# Nanobody variants against a bacterial phosphoesterase

The target is a bacterial phosphoesterase: MKRIGLLSDTHSYWDDRYALHFKDCDEIWHAGDVGDMSIIRRLLEVAPTVRAVAGNIDHGEVRRKCPEMMAFEVEGVRVLMTHIGGYPGKYSTGIKQLLRENGTRLMISGHSHILRVKYDHELELLHINPGAAGVHGWQQVRTLVRFTLDHGAPRDLEVIELSKNYTQR

The starting nanobody, numbered sequentially and not by an antibody scheme: EVQLVESGGGLVQPGGSLTLSCAASGSTSSITLMAWYRQAPGKKRELVAGITKEGRTLYMDSVKGRFTISRDNAKNSVYLQMNSLRAEDTAVYYCAAYTRSRKDRTYWGQGTLVTVSS

Structure prediction before any mutation:
């Protein structure tokens, strides 16, 4: 099995609680709007594998090193991750067919800064948007997500809310 | 109907390069995304790279940084530049075109073989 830490929309903001909550993860996935490559470098100090896509605000080194969309397989689960991909019932152009033809079982997106977990019964896949981990934007709640991939299925999904009252110093 | 013709496969040494081409013909105005898949003997078919009509690109993790997908809208063609080829890239490569009409359709080419071997 593989333990996965999932976050999105850091916008160059590092929070030590990312490391705290992801310290036992095998992989960390970043669904875009990273901001600064230092975020990825610090996540690599926490877990041996980091997968990241570029979001709409990402430029420079982040844009060069992180693809806009990424497909991969972990523990028999085919994954598609893209920052702006839509969601069940309203996928972006071409994404629905891509999910179907790849046999995708887990779709990860970000962008909206709103936590969403929804099963797509037509495509038989789980969609996760982990919400925003950073402080930029109008969202009232910052979140991280953890889950396990095991024998072809995601399980043990946990939402971690990051209190606004936390002081890192 | 959409017809797809792949070309550019062949035998190449490890570390070498190839460019695959896929030309679409027929009712091409409805194509929203074109992609390359590959299938090695005894393995499941897997997505390699894709490009939307708007130019958004997707890559399989193991090929990012080595493969580049591009397209020529005037020719209704997509290209896959494959650099730093490895033995595990050996497969039949299939072009796919996704169309949007009254009912979504996927069209497939017949495939082109890429062999990476010394």
């Amino acid at each position: 099995m593989k333990r996965i830490g999932l976050l999105s929309d850091t916008h160059s903001y590092w929070d030590d609680r990312y490391a705290l909550h992801f310290k036992d993860c095998d992989e960390i996935w970043h669904a875009g709007d990273v901001g600064d490559m230092s975020i990825i470098r610090r996540l690599l100090e926490v877990a041996p594998t980091v997968r990241a896509v570029a979001g709409n605000i990402d430029h420079g080194e982040v844009r060069r090193k992180c693809p806009e969309m990424m497909a991969f397989e972990v523990e028999g689960v085919r994954v598609l991750m893209t920052h702006i991909g839509g969601y069940p019932g309203k996928y972006s152009t071409g994404i629905k067919q891509l999910l179907r033809e790849n046999g995708t079982r887990l779709m990860i997106s970000g962008h909206s800064h709103i936590l969403r977990v929804k099963y797509d019964h037509e495509l038989e896949l789980l969609h996760i948007n982990p919400g925003a981990a950073g402080v930029h934007g109008w969202q009232q709640v910052r979140t991280l997500v953890r889950f396990t991939l095991d024998h072809g299925a995601p399980r043990d999904l946990e939402v971690i809310e990051l209190s606004k009252n936390y002081t890192q110093r | 109907e959409v017809q797809l013709v792949e070309s550019g496969g062949g035998l190449v040494q490890p570390g070498g390069s190839l460019t695959l081409s896929c030309a679409a013909s027929g009712s091409t105005s409805s194509i929203t995304l074109m992609a390359w898949y590959r299938q090695a003997p005894g393995k499941k078919r897997e997505l390699v790279a894709g490009i939307t009509k708007e130019g958004r690109t997707l890559y399989m993790d193991s090929v990012k940084g080595r493969f580049t997908i591009s397209r020529d809208n005037a020719k209704n063609s997509v290209y896959l530049q494959m650099n730093s080829l490895r033995a595990e890239d050996t497969a039949v490569y299939y072009c796919a075109a996704y169309t949007r009409s009254r009912k979504d359709r996927t069209y497939w080419g017949q495939g082109t073989l890429v062999t990476v071997s010394s």

All structures and binding changes described here are computed predictions, not measurements.

## CDR2 and the target helix

The first mutant is R56F with T57Y. Predicted outcome: a large loss of affinity relative to the starting design, which remains the parent, the best design so far. Binder R56, in CDR2, forms a salt bridge with target E68 and hydrogen bonds to target T82 and the I84 backbone, while binder T57 only grazes the target. The mutant has no reliable pose. Phenylalanine can make none of arginine's polar bonds, a likely cause, although T57Y may contribute.

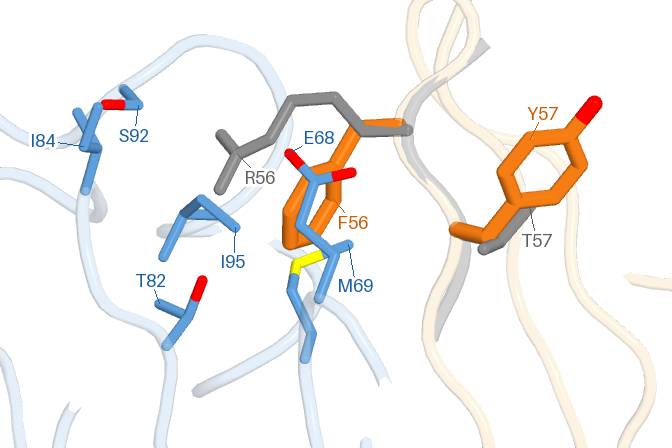
R56F and T57Y laid onto the parent's pose near target E68, M69, T82 and I84, with old side chains gray, new ones orange and target residues blue. Each close-up shows one of several predicted models, with close polar atoms joined by dashes; the description keeps to bonds found in a majority of the models.

For the binder carrying L33A and Y98S, predicted association is favored over the parent. In CDR1, A33 keeps leucine's contact with target L98 but loses G94. In CDR3, S98 reaches only target Q97, where tyrosine also covered L98 and E101. Binder L47 and R105 each lose a contact too, so the contacts do not explain the gain. This mutant becomes the parent.

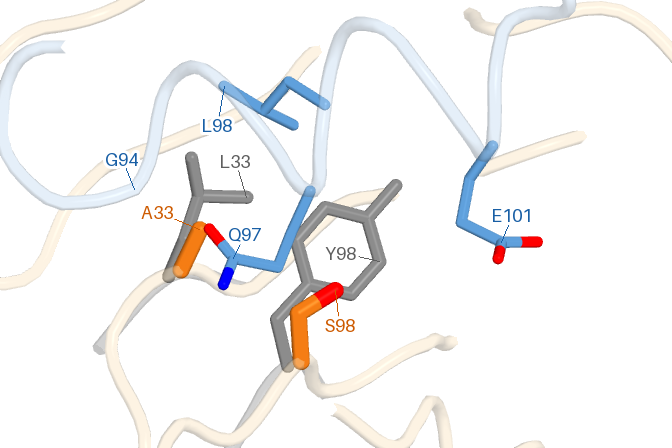
Y98S and L33A beside target G94, Q97, L98 and E101.

Next come A33I, E54S, T57Y and T99Q, predicted to bind far more loosely than the parent. Before mutation, binder A33 rests against target L98, binder E54 against target T93, and binder T57 pairs its backbone with target M69. Binder T99 only brushes target Q97. The mutant cannot be placed with confidence, so the loss cannot be traced to one mutation, and none is kept.

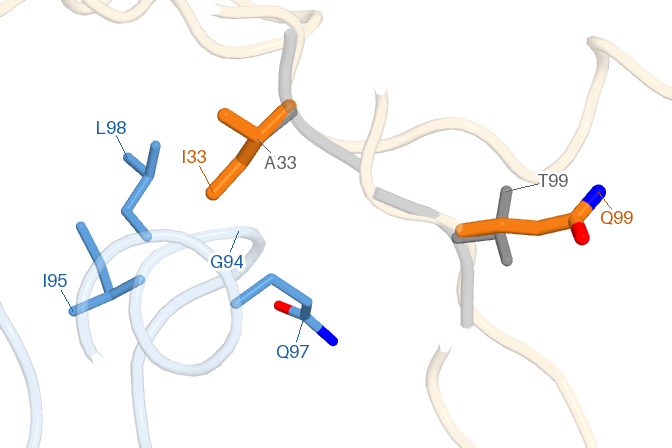
A33I and T99Q laid onto the parent's pose near target G94, I95, Q97 and L98.

Computationally, the binder carrying T57E and T106I binds very unfavorably compared with the parent. Binder T106, in CDR3, lies against target E101 and hydrogen bonds to it, and isoleucine lacks the hydroxyl for such a bond. Glutamate at binder position 57 would also bring negative charge near target E68. Either could matter, but no dependable pose emerges to distinguish them. The parent stands.

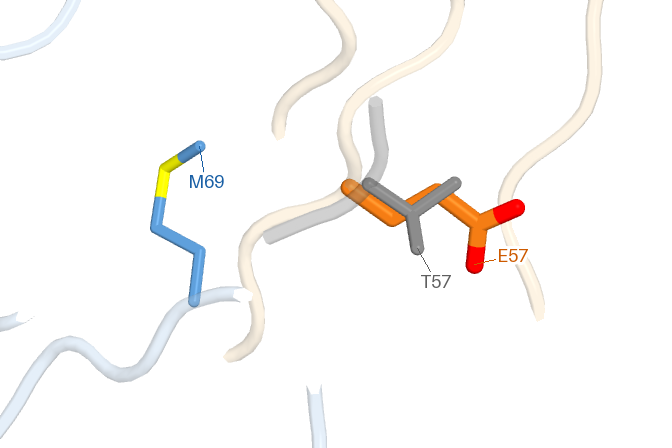
T57E beside target M69.

## The backbone pairing at target M69 and A71

The next mutant combines T32K, A33N, R56M and Y59V. Predicted outcome: a large loss of affinity. In the parent, binder T32 and A33 touch target T93 and L98 respectively, and binder Y59 pairs its backbone with target M69 and A71. The mutant's placement is uncertain. Methionine removes the charge and hydrogen bond donors of R56, a plausible cause that the accompanying mutations prevent us from isolating.

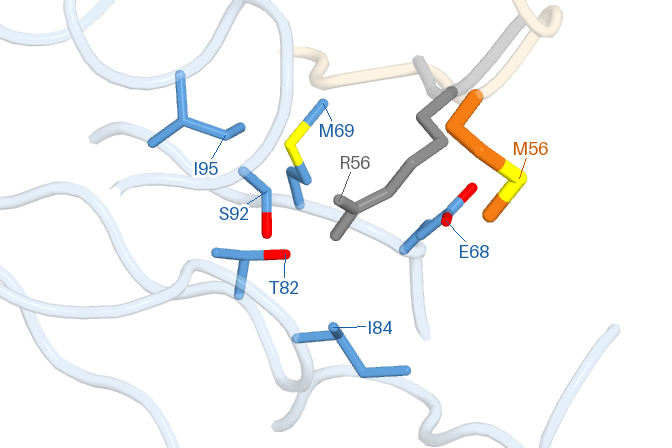
R56M laid onto the parent's pose near target E68, M69, T82 and I84.

For the binder carrying T52I and L58K, predicted association is strongly disfavored relative to the parent. Binder T52 only skims the target, whereas binder L58 sits against the hydrophobic side chains of target M69 and L80. Burying a charged lysine there would probably be costly. With no trustworthy pose, however, crowding by I52 remains possible too.

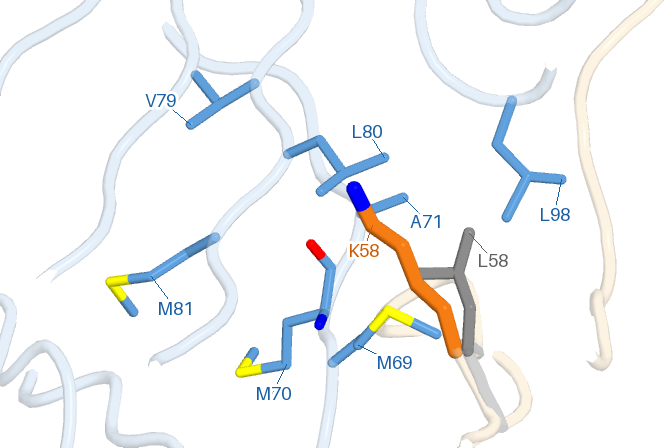
L58K laid onto the parent's pose among target M69, A71, L80 and L98.

Consider E54A with T57M, expected to bind much more loosely than the parent. Alanine shortens the binder side chain that lies against target T93. Binder T57 bonds to target M69 through its backbone, which methionine could in principle also do, yet no convincing complex is found. The contacts offer no clear explanation, and the parent is unchanged.

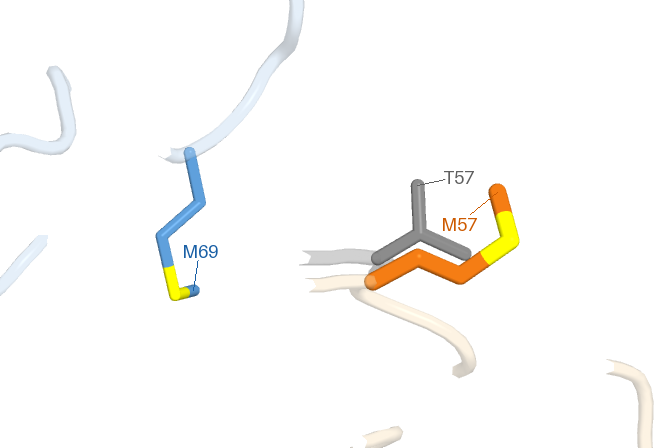
T57M next to target M69.

## Around target E68, M69 and Q97

Computationally, the binder carrying T57R and S98Y binds favorably compared with the parent. Binder R57 keeps the backbone pairing with target M69 and adds a backbone hydrogen bond to target E68. The restored tyrosine again spans target Q97, L98 and E101, as a broad ring can on a helix surface. Binder L47 and R105 regain their contacts with that helix, while binder A33 loses target L98 and binder R56 loses its packing and salt bridge with target E68.

Both mutations carry forward, and their separate contributions are unknown. The new parent differs from the start only by L33A and T57R.

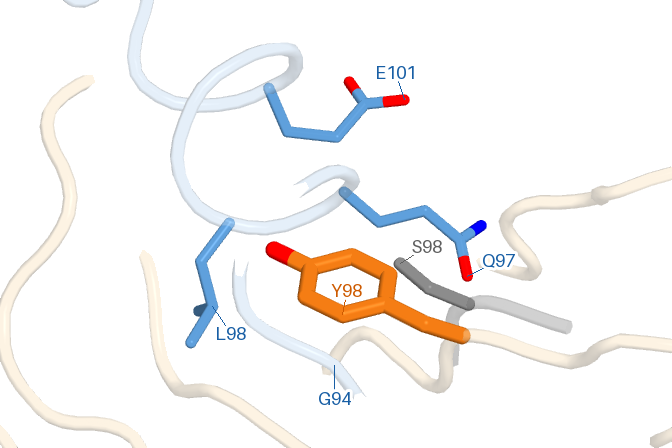
S98Y beside target G94, Q97, L98 and E101.

The next mutant is R57Q with L58F. Predicted outcome: a large loss of affinity. Binder Q57 loses both backbone bonds and hardly reaches target E68. Binder F58 still touches target M69 but trades L80 for I95. Nearby, binder R56 and Y59 lose their contacts with target M69, and framework L47 loses target N102. One reading is that the bulky ring pries the paired backbones apart, although losing arginine could also loosen them.

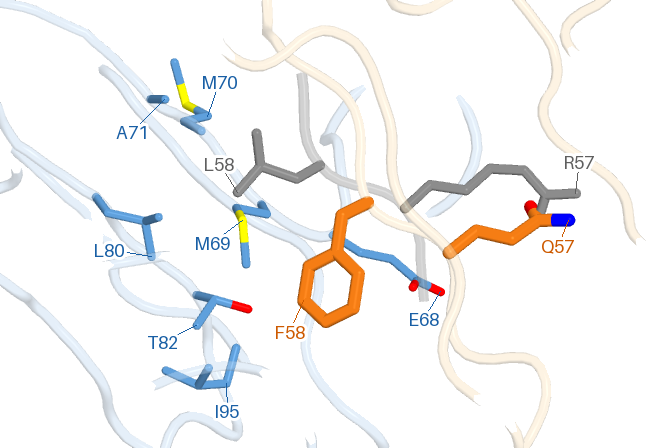
L58F and R57Q among target E68, M69, L80 and I95.

For the binder carrying Y59M and Y98Q, modelled association is strongly disfavored relative to the parent. Binder M59 keeps the backbone bonds to target M69 and A71. Binder Q98 still touches target Q97 and L98 and adds a hydrogen bond to the Q97 backbone, but no longer reaches E101. Framework L47 and W108 even gain contacts. The loss may reflect the removal of aromatic surface at either position, which the added contacts do not offset.

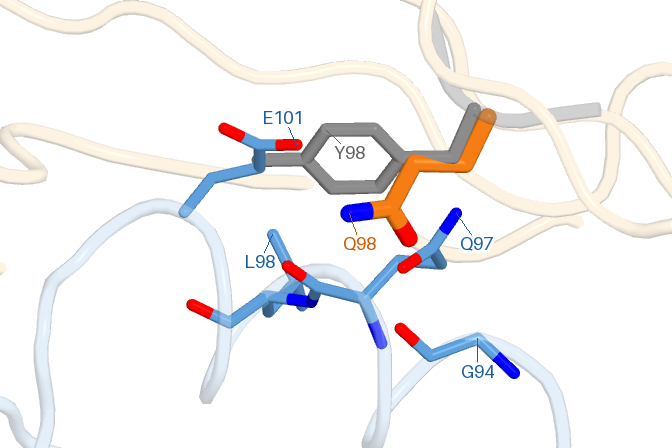
Y98Q beside target G94, Q97, L98 and E101.

Now take E54A with L58H, predicted to bind far more loosely than the parent. The mutations alter the binder's contacts with target T93 and with target M69 and L80, respectively, and leave no well-defined pose. A polar histidine ring seems poorly suited to the hydrophobic M69 and L80 patch. However, E54A also appears in an earlier unfavorable mutant and may share responsibility.

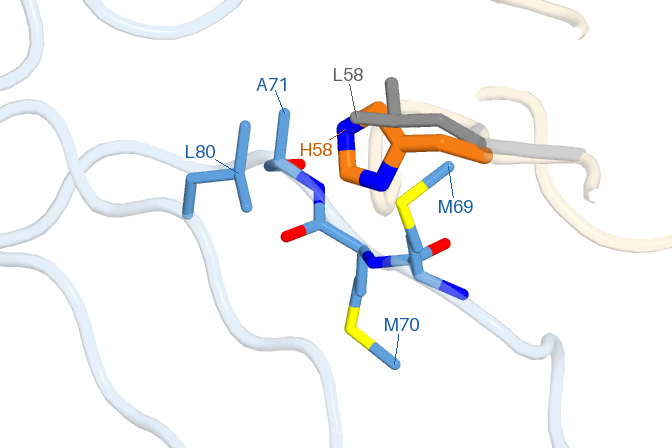
L58H laid onto the parent's pose near target M69, M70, A71 and L80.

Computationally, the binder carrying T32R and R57Y binds much less favorably than the parent. Binder R32 touches target T93 as threonine did, but Y57 loses the backbone bonds to target E68 and M69. Binder Y59 also loses its bond to M69, and binder D61 its contact with target M70. Binder R56 recovers its salt bridge with target E68 without rescuing the mutant, suggesting that the backbone pairing matters more.

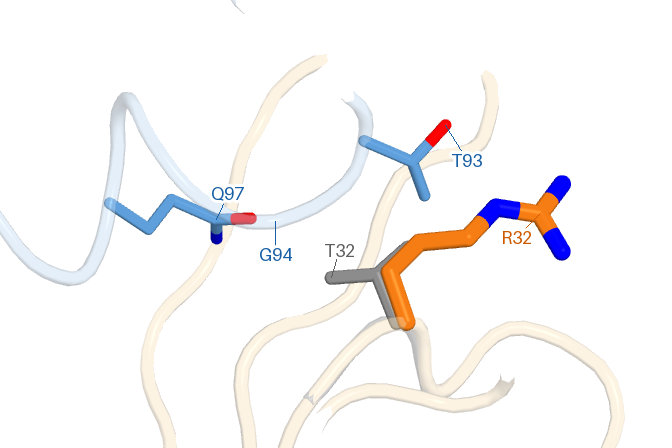
T32R near target T93, G94 and Q97.

## CDR3 at target K96 and Q97, and the CDR2 edge

The next mutant pairs Y59L with D104Y. Predicted outcome: a loss of affinity. Binder L59 preserves the backbone bonds to target M69 and A71. Binder Y104 keeps aspartate's contact with target Q97 and adds K96, while binder T32 gains a hydrogen bond to Q97. These contacts do not explain the loss, though removing a negative charge near target K96 may play a part. Neither mutation is kept.

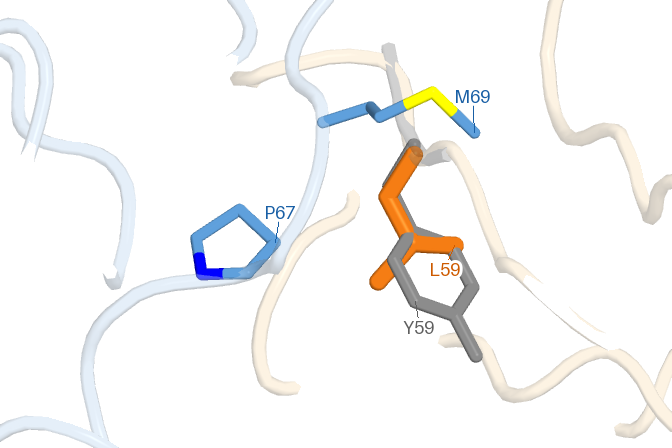
Y59L beside target P67 and M69.

For the binder carrying T32Y, R56M, Y98Q and T99Y, predicted association is heavily disfavored relative to the parent. The mutant removes both the arginine that bonds to target T82 and I84 and the ring that lies across the target helix. It also adds bulk near target T93 and Q97. No reliable pose results, plausibly because both regions of the interface are disturbed together.

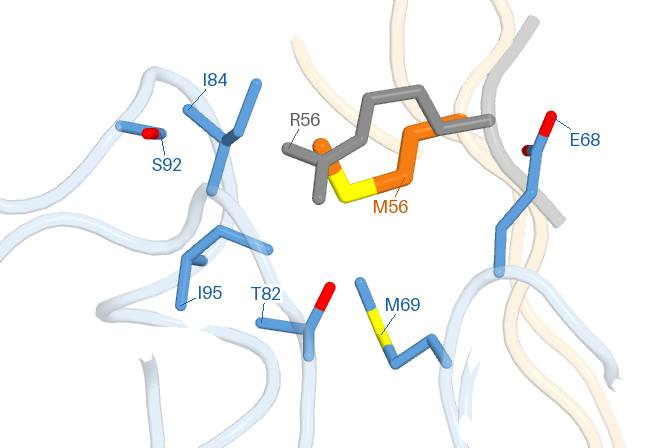
R56M near target E68, M69, T82 and I84.

Next are L58A, T99V, R100K and R105E, together predicted to bind more tightly than the parent. Binder A58 keeps target M69 but gives up L80. Binder V99 forms a backbone hydrogen bond to target Q97, which threonine only brushed, and binder E105 retains arginine's backbone bond to that residue. Binder position 100 has no lasting contact before or after.

Elsewhere, binder D104 gains a salt bridge with target K96, and framework Y37 and L47 gain contacts with target N102. A less positive CDR3 may suit a helix bearing K96 and R100, and the small A58 may let the binder settle closer, but neither effect is isolated. All four mutations carry forward.

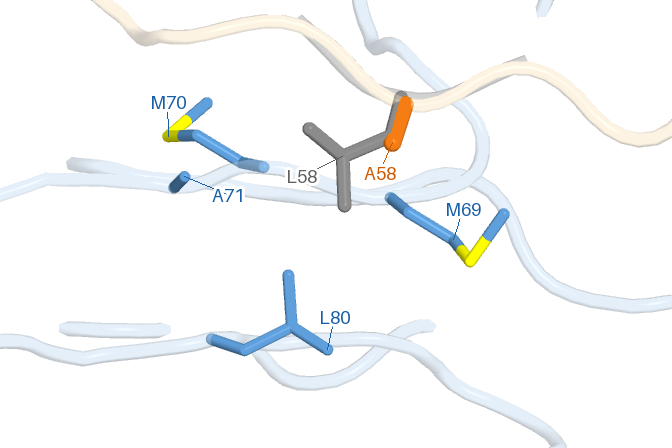
L58A beside target M69, M70, A71 and L80.

Computationally, the binder carrying G55R, R57P, Y98R and D104Y binds very unfavorably compared with this new parent. Proline lacks the amide hydrogen used in backbone pairing, here with target M69, and tyrosine cannot keep the salt bridge to target K96. Arginines replace the ring on the target helix and a glycine that just reaches target E68. Any of these could contribute, as the complex cannot be modelled confidently. The parent is retained.

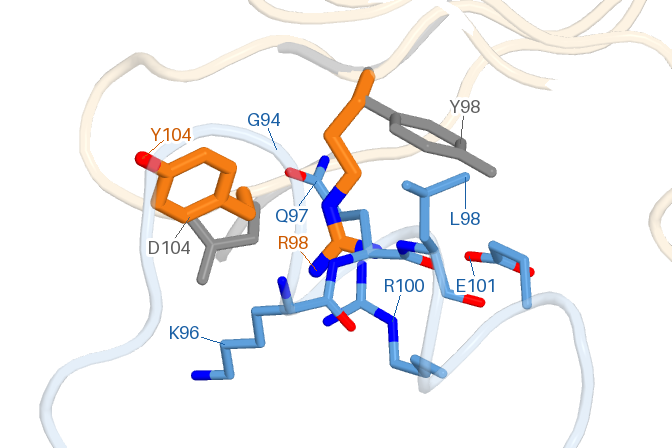
Y98R and D104Y laid onto the parent's pose near target K96, Q97, L98, R100 and E101.

## The whole interface

The best design carries L33A, T57R, L58A, T99V, R100K and R105E, and is predicted to bind far better than the start: EVQLVESGGGLVQPGGSLTLSCAASGSTSSITAMAWYRQAPGKKRELVAGITKEGRRAYMDSVKGRFTISRDNAKNSVYLQMNSLRAEDTAVYYCAAYVKSRKDETYWGQGTLVTVSS

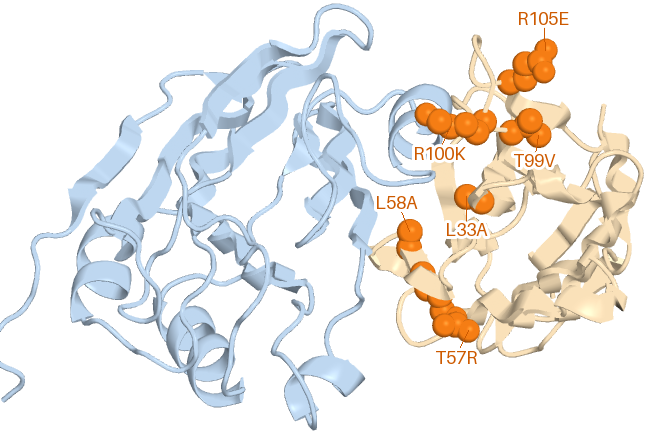
The final complex, with the target pale blue, the binder pale orange and side chains that differ from the start as orange spheres.

The predictions favor a binder that pairs its backbone with target M69 and A71 through positions 57, 59 and 61. They favor arginine at 56 for hydrogen bonds to target T82 and I84, arginine at 57, alanine or leucine at 58, and tyrosine at 59. Binder D61, never varied, adds a salt bridge to target R51.

On the target helix, the favored design places tyrosine at binder position 98, aspartate at 104 opposite target K96, and a threonine hydroxyl at 106 facing target E101. Binder positions 99 and 105 make backbone bonds to target Q97, and alanine suffices at 33. Framework Y37, R45, L47 and W108 complete the contact with target E101 and N102.

The predictions argue against replacing binder R56, putting lysine or a ring at 58, or disturbing the backbone pairing around 57. Glutamine or arginine at 98 and tyrosine at 104 also appear only in disfavored mutants. Every mutant combines mutations, so these preferences are inferred from combinations and are not established for single residues.